Sequential substitutions in a minibinder against a STAS domain-containing protein

Target, a STAS domain-containing protein from unclassified Streptomyces (possibly one domain of a longer protein): MLHVTARTGDHVTARLSEDVDLCSTPGLRAVGDRIIDEGCRHHTLDAHDTHRMDDTGITLLITWYSRLEQHGGTLRVIEVQAPSALCSCGSAWTQS
Starting binder, an 82-residue helical minibinder: DDDFLRELKRVDGRAARRLYRYLRRRFGDFFTDEEIRDVIRFIARRKDRFPAGFDPGRASDEALRRFLRRFFRRLFGRALAA

Predicted starting complex, target first:
């Protein structure tokens, strides 16, 4: 689940779940889509706890990037702490 | 569709159609058509960052998968490299 940790003006900081994948996408979407719909244009997503991403989770993040860019906003993902989850032999990219 | 076609001007029409078919096949059960178009817009805004000589319109599924992985590493690679 996406946990909002701070919101000031049109900037939000939120923590990504431990998994950003097919199974976690509905919960992440419920919060993230709502914040974008409310007009918050600048998002910082903290990946400190995230150790797994798959193609579906990455695709969700890309949809958020694109929606925010279309409205003059930004999305930034920080504190990616699990290199094996991102550097594994294309586990996020070998699903087709 | 008119708004979608305007976004496609940033990408070769063959490339946009190929990306759309690939993304719909891979992710159509999980994302709306508009969300798939958002992914294509993301890619289209970064056409200048395509590998030299790479044509998404003629790429195999495997080549597209590798291309998209490289493309999205920028999203996370900056955080890792910082």
């Amino acid at each position: 689940m996406l946990h909002v940790t701070a919101r000031t003006g049109d900037h939000v900081t939120a923590r990504l779940s431990e998994d950003v994948d097919l199974c976690s996408t509905p919960g992440l979407r419920a919060v993230g889509d709502r914040i974008i719909d409310e007009g918050c244009r600048h998002h910082t997503l903290d990946a400190h706890d995230t150790h797994r991403m798959d193609d579906t989770g990455i695709t969700l993040l890309i949809t958020w990037y694109s929606r925010l860019e279309q409205h003059g906003g930004t999305l930034r993902v920080i504190e990616v702490q699990a290199p094996s989850a991102l550097c594994s032999c294309g586990s996020a990219w070998t699903q087709s | 569709d008119d708004d979608f076609l305007r976004e496609l001007k940033r990408v070769d029409g063959r490339a946009a159609r190929r990306l759309y078919r690939y993304l719909r096949r891979r992710f159509g059960d999980f994302f709306t058509d508009e969300e798939i178009r958002d992914v294509i817009r993301f890619i289209a805004r970064r056409k200048d960052r395509f590998p030299a000589g790479f044509d998404p319109g003629r790429a195999s599924d495997e080549a597209l998968r590798r291309f998209l992985r490289r493309f999205f590493r920028r999203l996370f690679g900056r955080a890792l490299a910082a």

The starting design was modelled against two neighbouring helices of the target and the loops and strands beside them. Binder F31, in the loop between helices 2 and 3, packed on target R29, T56, T59 and L60, and its neighbour F30 packed on target L22. Along helix 3, binder V39 and F42 covered target I62 and Y65. On helix 4, binder F72 and F76 reached target M53, I58, L61, I62 and V77. Charged pairs framed this nonpolar surface: binder R26 with target D55, binder E35 with target R29, and binder R46 with target E69. No measurement supports the structures or the binding outcomes reported here; both were computed. Each design below was compared with the parent, meaning the best design up to that point.

The first design carried F30→R in the loop after helix 2. Predicted affinity for the target rose by a large margin relative to the parent, and the substitution was carried forward. F30 had packed on target L22, while its backbone hydrogen-bonded to target R29. R30 kept both contacts and added a hydrogen bond to target T56. A long, polar side chain probably suited this position because it could cover L22 and still satisfy a polar neighbour.

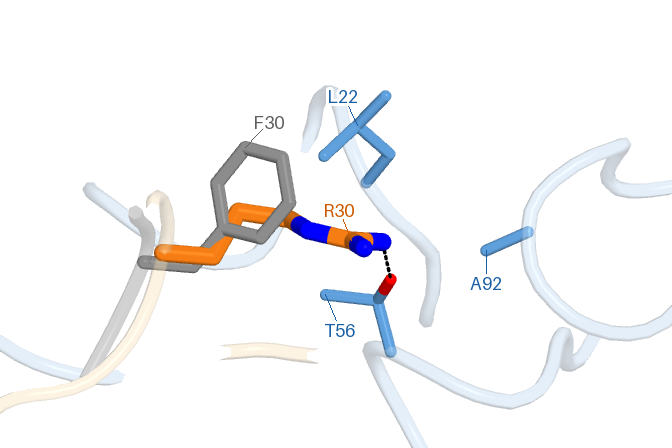
F30→R in close-up, with the old side chain in gray, the new one in orange and target residues L22, T56 and A92 in blue. These views use one predicted model apiece and draw its polar contacts as dashes; the text goes by what most predictions agree on, which may be fewer bonds.

The next design carried F31→Y, one residue further along the same loop. With this change the binder was predicted to grip the target far more loosely than the parent did, so the parent was retained. Y31 still packed on target R29, T56, T59 and L60, and it gained hydrogen bonds to the backbone of T56 and L60. Elsewhere, binder F76 lost its packing on target I58. The contacts at position 31 do not explain the fall; a cost of placing a polar hydroxyl in a largely nonpolar contact is one possible reason.

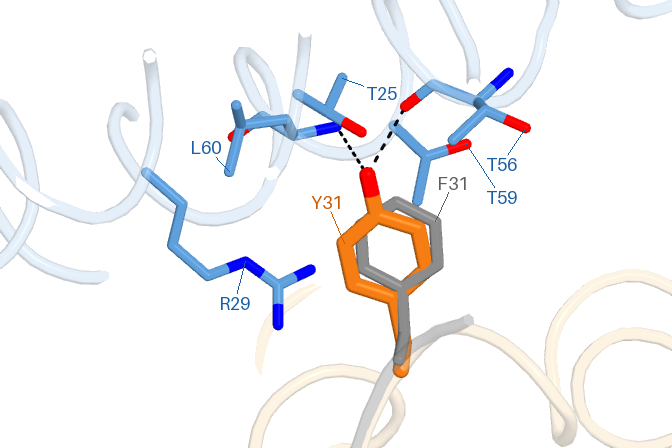
F31→Y in close-up, with target residues T25, R29, T56, T59 and L60.

F31→Y was then combined with R46→K on helix 3 and A79→P in the C-terminal loop. The three substitutions probably left the binder holding the target much less tightly, by prediction, and none was kept. Y31 again hydrogen-bonded to the backbone of target T56 and L60, and K46 preserved the salt bridge with target E69. P79 lost a marginal contact with target V77. The binder also shifted, and R30 lost its hydrogen bond to target T56. F31→Y alone had already given a large predicted fall, so it may have contributed here, but the shares of the other two could not be separated.

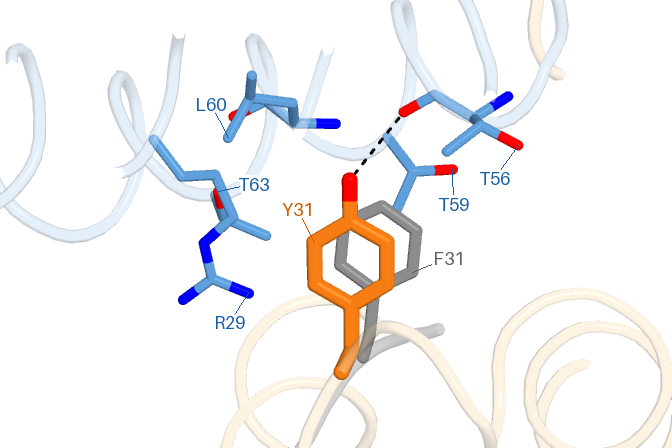
F31→Y in the triple variant, with target residues R29, T56, T59, L60 and T63.

Another design joined R73→E on helix 4 with A79→P and A81→P in the C-terminal loop. Predicted engagement of the target waned, and the parent stood. R73 had packed on target L86 and hydrogen-bonded to its backbone; E73 made no lasting contact. P81, by contrast, gained packing on target T50, H51, R52, M53 and V80, where A81 had touched nothing steadily. The binder moved, and R30 exchanged its hydrogen bond to target T56 for one to the backbone of target L22. The new proline contacts evidently did not offset the losses in the model, though no single substitution could be blamed.

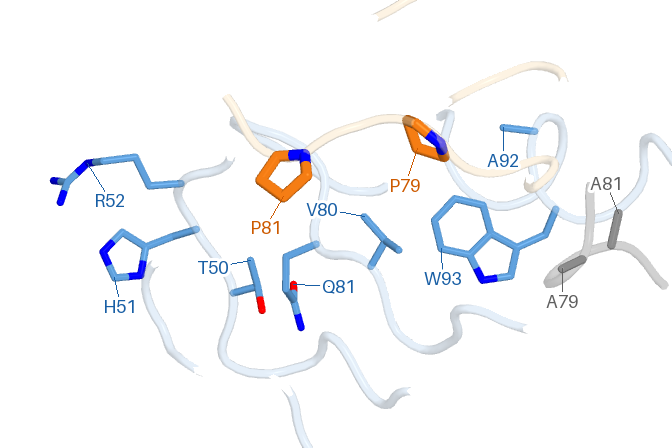
A81→P and A79→P, with the old binder laid onto the new pose and target residues T50, H51, R52, V80, Q81, A92 and W93 shown.

D38→E and R41→Q on helix 3 were introduced together with R69→H on helix 4. With all three present, the binder's predicted hold on the target loosened greatly, and the parent was kept. D38 had packed on target T63 and R67, hydrogen-bonded to target Q70, and used its backbone to hydrogen-bond to target S66. E38 retained only the bond to Q70. Q41 lost a slight contact with target S66 and Q70, while H69 gained packing on target I58. The longer acid at position 38 may have fitted less well, but the combination leaves that unproven.

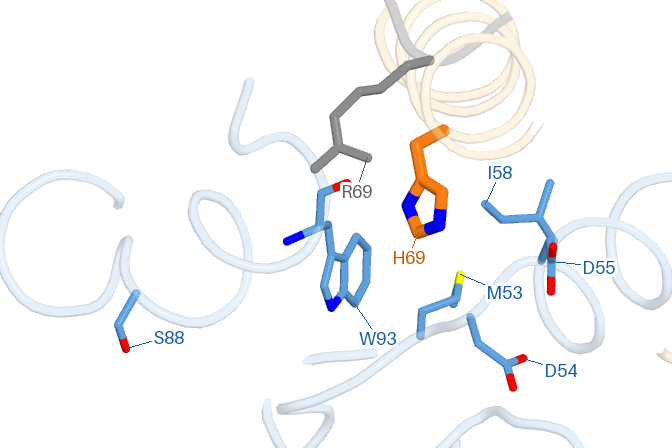
R69→H in close-up, with target residues M53, D54, D55, I58, S88 and W93.

The following design combined R45→E on helix 3, F54→V in a loop and R73→E on helix 4. Together they were expected to weaken binding, and the parent remained in place. R45 had only grazed target E69, and E45 made no steady contact. Position 54 did not touch the target with either residue. E73 again lost the contacts that R73 had made with target L86. In the shifted pose, binder F31 no longer packed on target R29. Placing an acid near target E69 is unfavourable on charge grounds, which may have contributed.

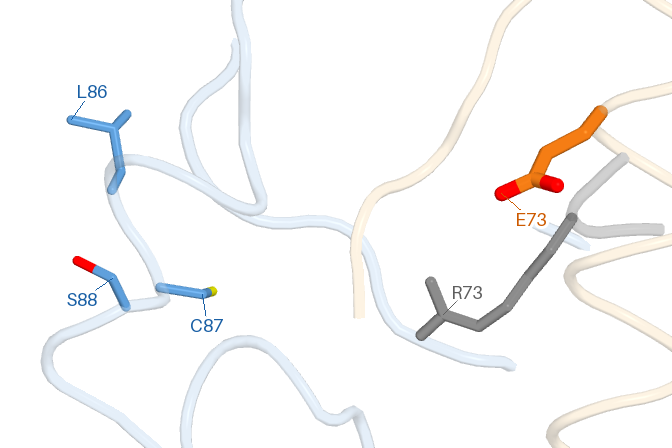
R73→E in close-up, with target residues L86, C87 and S88.

R30→L, F42→V and R46→K were tested together, touching the loop and helix 3. Predicted affinity fell relative to the parent, so R30, F42 and R46 were all retained. L30 still packed on target L22, and its backbone still bonded to target R29, but the hydrogen bond to target T56 disappeared. V42 kept packing on target I62 and Y65 and added S66. K46 kept its salt bridge with target E69 and gained contact with Y65. The lost polar contact at position 30 is a plausible contributor, although the other two substitutions were not isolated.

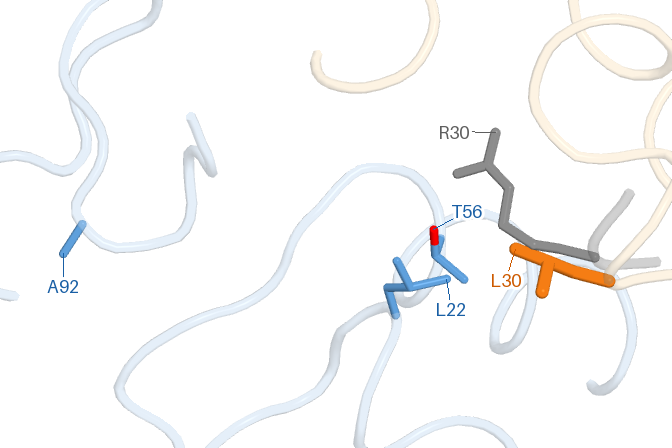
R30→L in close-up, with target residues L22, T56 and A92.

A79→P was then made on its own. Once it was in place, the binder was predicted to grip the target far more loosely than the parent did, and A79 was restored. The alanine had made only a marginal contact with target V77, and the proline made none that lasted. The larger changes lay elsewhere: R30 lost its hydrogen bond to target T56, and E35 lost its packing on target T63. Proline restricts the backbone, so a disturbance of the C-terminal loop is a possible cause, but the contacts do not establish it.

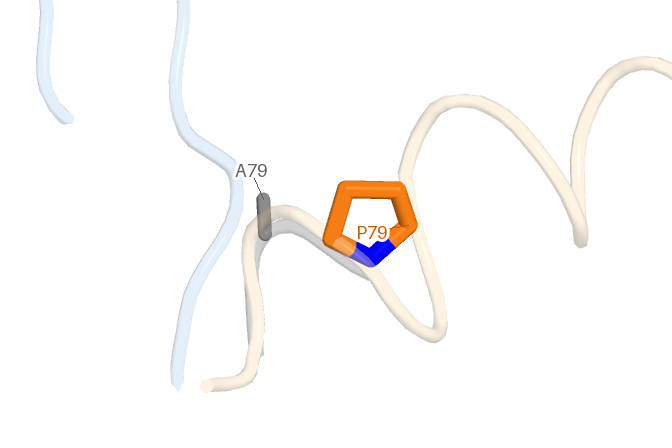
A79→P, with the old binder laid onto the new pose and no target residue close enough to be drawn.

D2→E, near the start of helix 1, came next. It probably left the binder holding the target just as tightly, by prediction, and the parent was unchanged. Neither D2 nor E2 made a steady contact with the target. The substitution also preserved the negative charge, so little change would be expected.

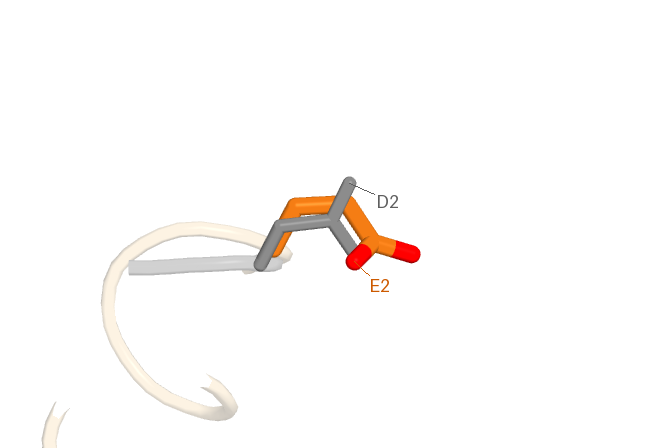
D2→E in close-up, with no target residue close enough to be drawn.

R73→M replaced the helix 4 arginine with an uncharged side chain. Predicted engagement of the target persisted essentially unchanged, and R73 was kept. The arginine's packing on target L86 and its hydrogen bond to the L86 backbone were both lost, and M73 formed no steady contact instead. In this parent, those contacts therefore appeared to contribute little to the predicted binding.

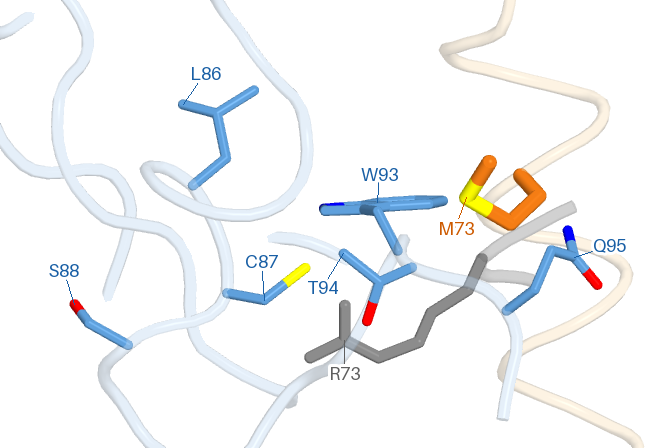
R73→M in close-up, with target residues L86, C87, S88, W93, T94 and Q95.

Three helix 3 substitutions, E35→Y, F42→K and R45→E, were made together. With them present, the binder's predicted hold on the target loosened by a large margin, and the parent was retained. The parent's E35 formed a salt bridge with target R29, and its F42 packed on target I62 and Y65. The variant yielded no dependable arrangement on the target, so its new contacts could not be read. Losing an acid opposite R29 and putting a charge over a nonpolar patch both plausibly hurt, but their effects were not separated.

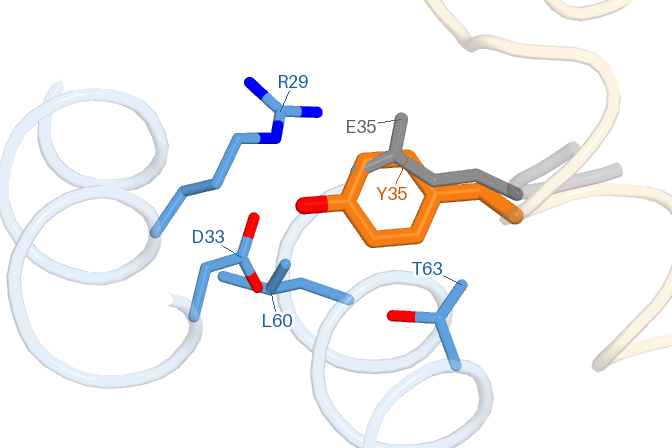
E35→Y, with the variant laid onto the earlier design's pose and target residues R29, D33, L60 and T63 shown.

D38→E returned in a design that also carried R41→I on helix 3 and L68→I on helix 4. The combination was expected to weaken binding greatly, and it was not carried forward. E38 kept hydrogen bonds to target S66 and Q70 but lost the packing on T63 and R67. I41 barely reached Q70, and I68 lost the packing that L68 had made on target W93. Binder F31 also lost its contact with target R29 as the pose shifted. The reduced packing is consistent with the fall, without identifying which substitution caused it.

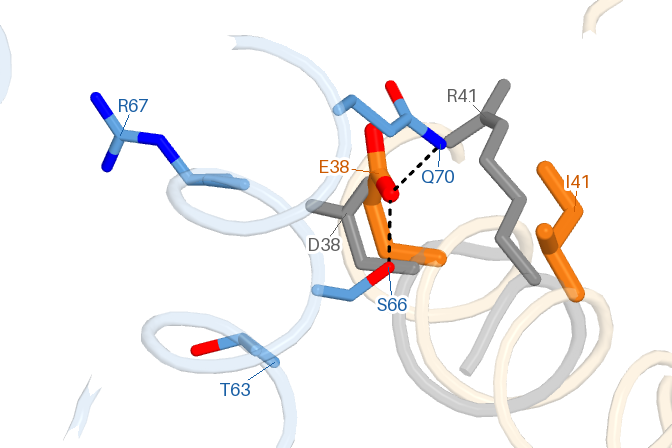
D38→E and R41→I in close-up, with target residues T63, S66, R67 and Q70.

R26→K changed one basic residue for another on helix 2. Predicted affinity stayed level with the parent, and R26 was kept. In this parent, R26 packed on target W93 and hydrogen-bonded to the backbone of target A92; K26 made no steady contact. Those interactions therefore seemed dispensable in the model.

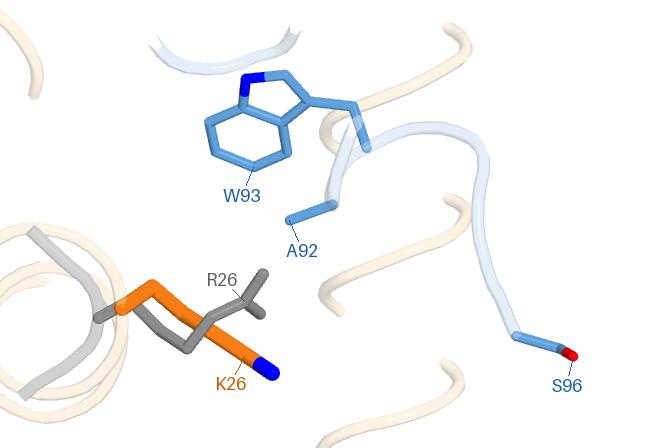
R26→K in close-up, with target residues A92, W93 and S96.

F27→L on helix 2 was combined with R78→V and A81→P in the C-terminal loop. Once these were made, the binder was predicted to grip the target more tightly than the parent did, and all three were carried forward. F27 had packed on target D55 and W93, whereas L27 packed on T56 and T59. V78 gained contact with target V77, and P81 packed on target T50, H51, R52 and M53. R30 again exchanged its bond to T56 for one to the backbone of L22. More nonpolar contact probably helped, but the credit belongs to the set.

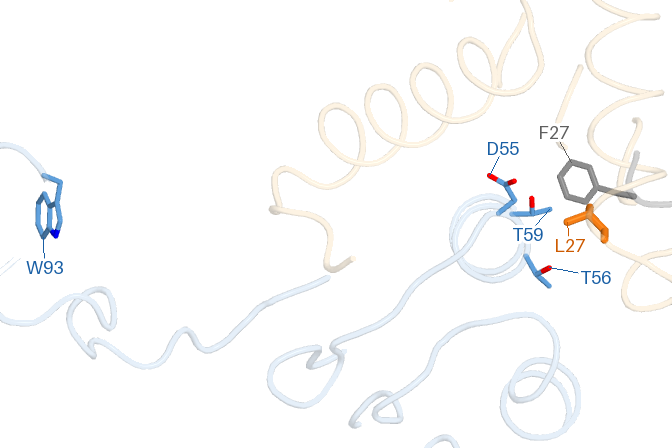
F27→L in close-up, with target residues D55, T56, T59 and W93.

From this new parent, V39→H, F42→S and R46→V were made together on helix 3. They probably left the binder holding the target much less tightly, by prediction, and were not kept. H39 retained packing on target T59 but lost I62 and T63. S42 gave up the packing of F42 on I62 and Y65, and V46 lost the salt bridge with target E69. A new salt bridge from binder R49 to E69 did not compensate. Smaller or more polar side chains over a nonpolar patch offer a likely reason, shared among the three.

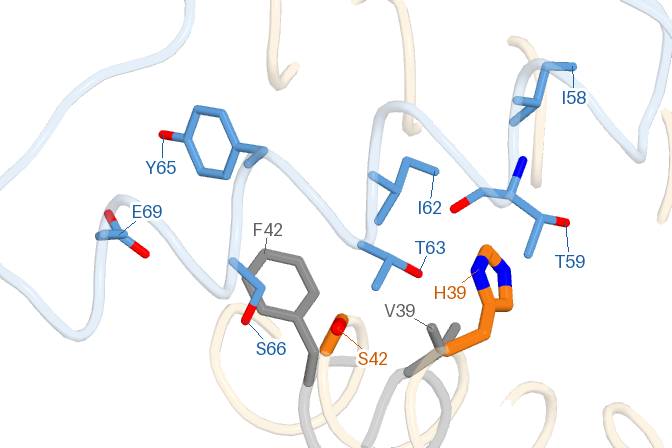
V39→H and F42→S in close-up, with target residues I58, T59, I62, T63, Y65, S66 and E69.

A79→P was repeated in the new parent. Predicted engagement of the target held steady, and A79 was retained. This time P79 packed on target V80, where the alanine had only brushed E79, and P81 also gained contact with V80. The large predicted penalty seen earlier was absent, so the effect of this proline appeared to depend on the surrounding sequence.

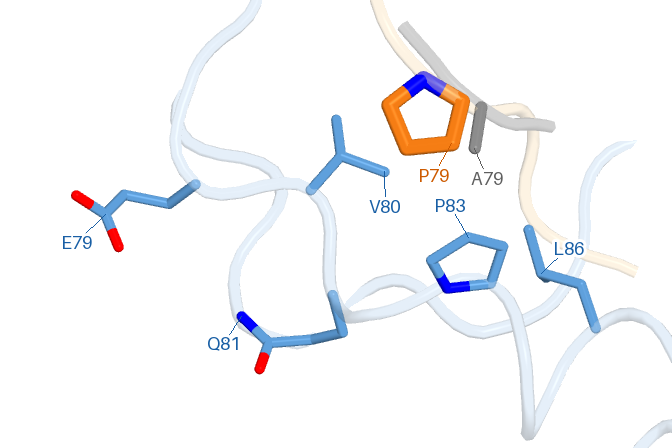
A79→P in close-up, with target residues E79, V80, Q81, P83 and L86.

F31→P removed the aromatic ring from the central loop. With it present, the binder's predicted hold on the target loosened greatly, and F31 was retained. F31 had packed on target T25, R29, T59 and L60; P31 scarcely met R29. The binder shifted, and R30 lost its contacts with target L22. The loss of a large nonpolar side chain is the likeliest reason.

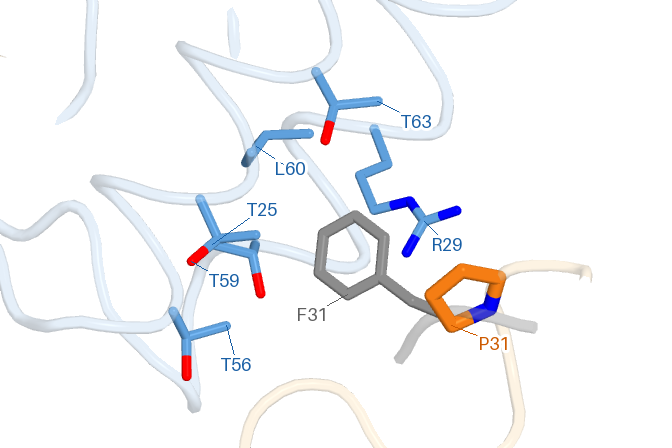
F31→P in close-up, with target residues T25, R29, T56, T59, L60 and T63.

R66→A on helix 4 followed. It was expected to leave binding as it was, and the parent was not replaced. Neither side chain made a steady contact with the target, which fits the absence of a predicted effect.

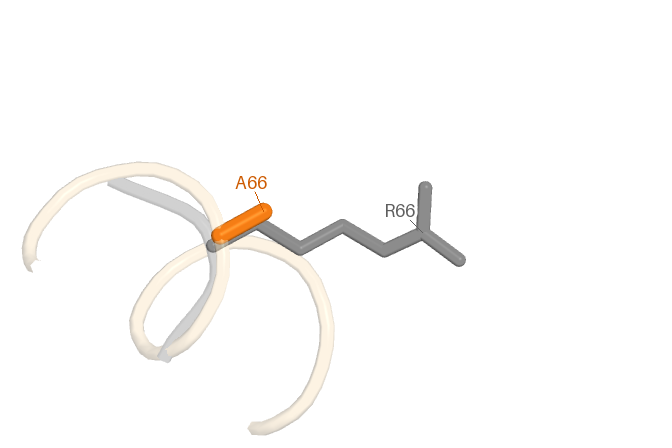
R66→A in close-up, with no target residue close enough to be drawn.

The best design overall was therefore the parent carrying F27→L, F30→R, R78→V and A81→P, with predicted binding far stronger than that of the starting design.

Final binder: DDDFLRELKRVDGRAARRLYRYLRRRLGDRFTDEEIRDVIRFIARRKDRFPAGFDPGRASDEALRRFLRRFFRRLFGVALPA

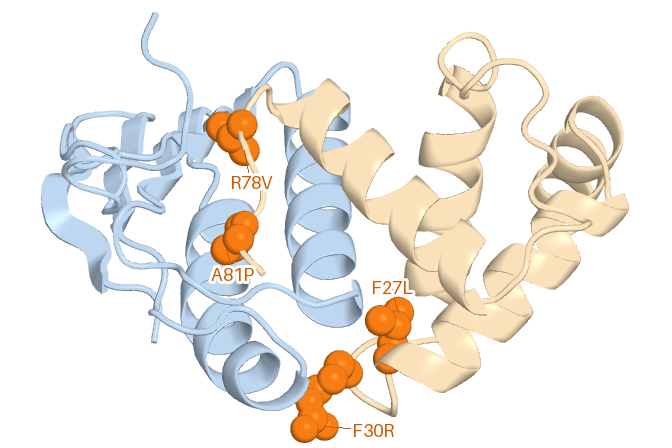
The whole final complex, with the target in pale blue, the binder in pale orange and the side chains that differ from the start as orange spheres.

Taken together, the predictions favored a binder that covers the target's nonpolar helical surface and meets the charges around it. Binder position 31 gave the clearest lesson: phenylalanine was preferred, and both tyrosine and proline brought large predicted losses, even though tyrosine kept most of the packing. At position 30, arginine was strongly favored over phenylalanine. It covered target L22 and offered polar contacts to T56 or to the L22 backbone; leucine accompanied a decline, but only in combination.

On helix 3, the predictions favored keeping V39 and F42 over target I62 and its neighbours. Every replacement there came in a losing combination, so the cost of each remains uncertain. The same caution applies to E35 facing target R29, R46 facing target E69, and D38 near target S66 and Q70. Retaining an acid, a base and the shorter acid, respectively, is the safer reading.

Helix 4 supplied further nonpolar cover through F72 and F76, which were never substituted. Near the C-terminus, V78 and P81 added contacts with target V77 and the T50–M53 loop, and L27 contacted T56 and T59; their benefit was predicted only as a group. P81 had also appeared in a losing combination, so its contacts alone did not assure a gain. Proline at position 79 is best avoided unless the surrounding loop has been shown to accept it. Positions 2 and 66 tolerated the changes tried, as did R26→K and R73→M, so the predictions gave little reason to concentrate effort there.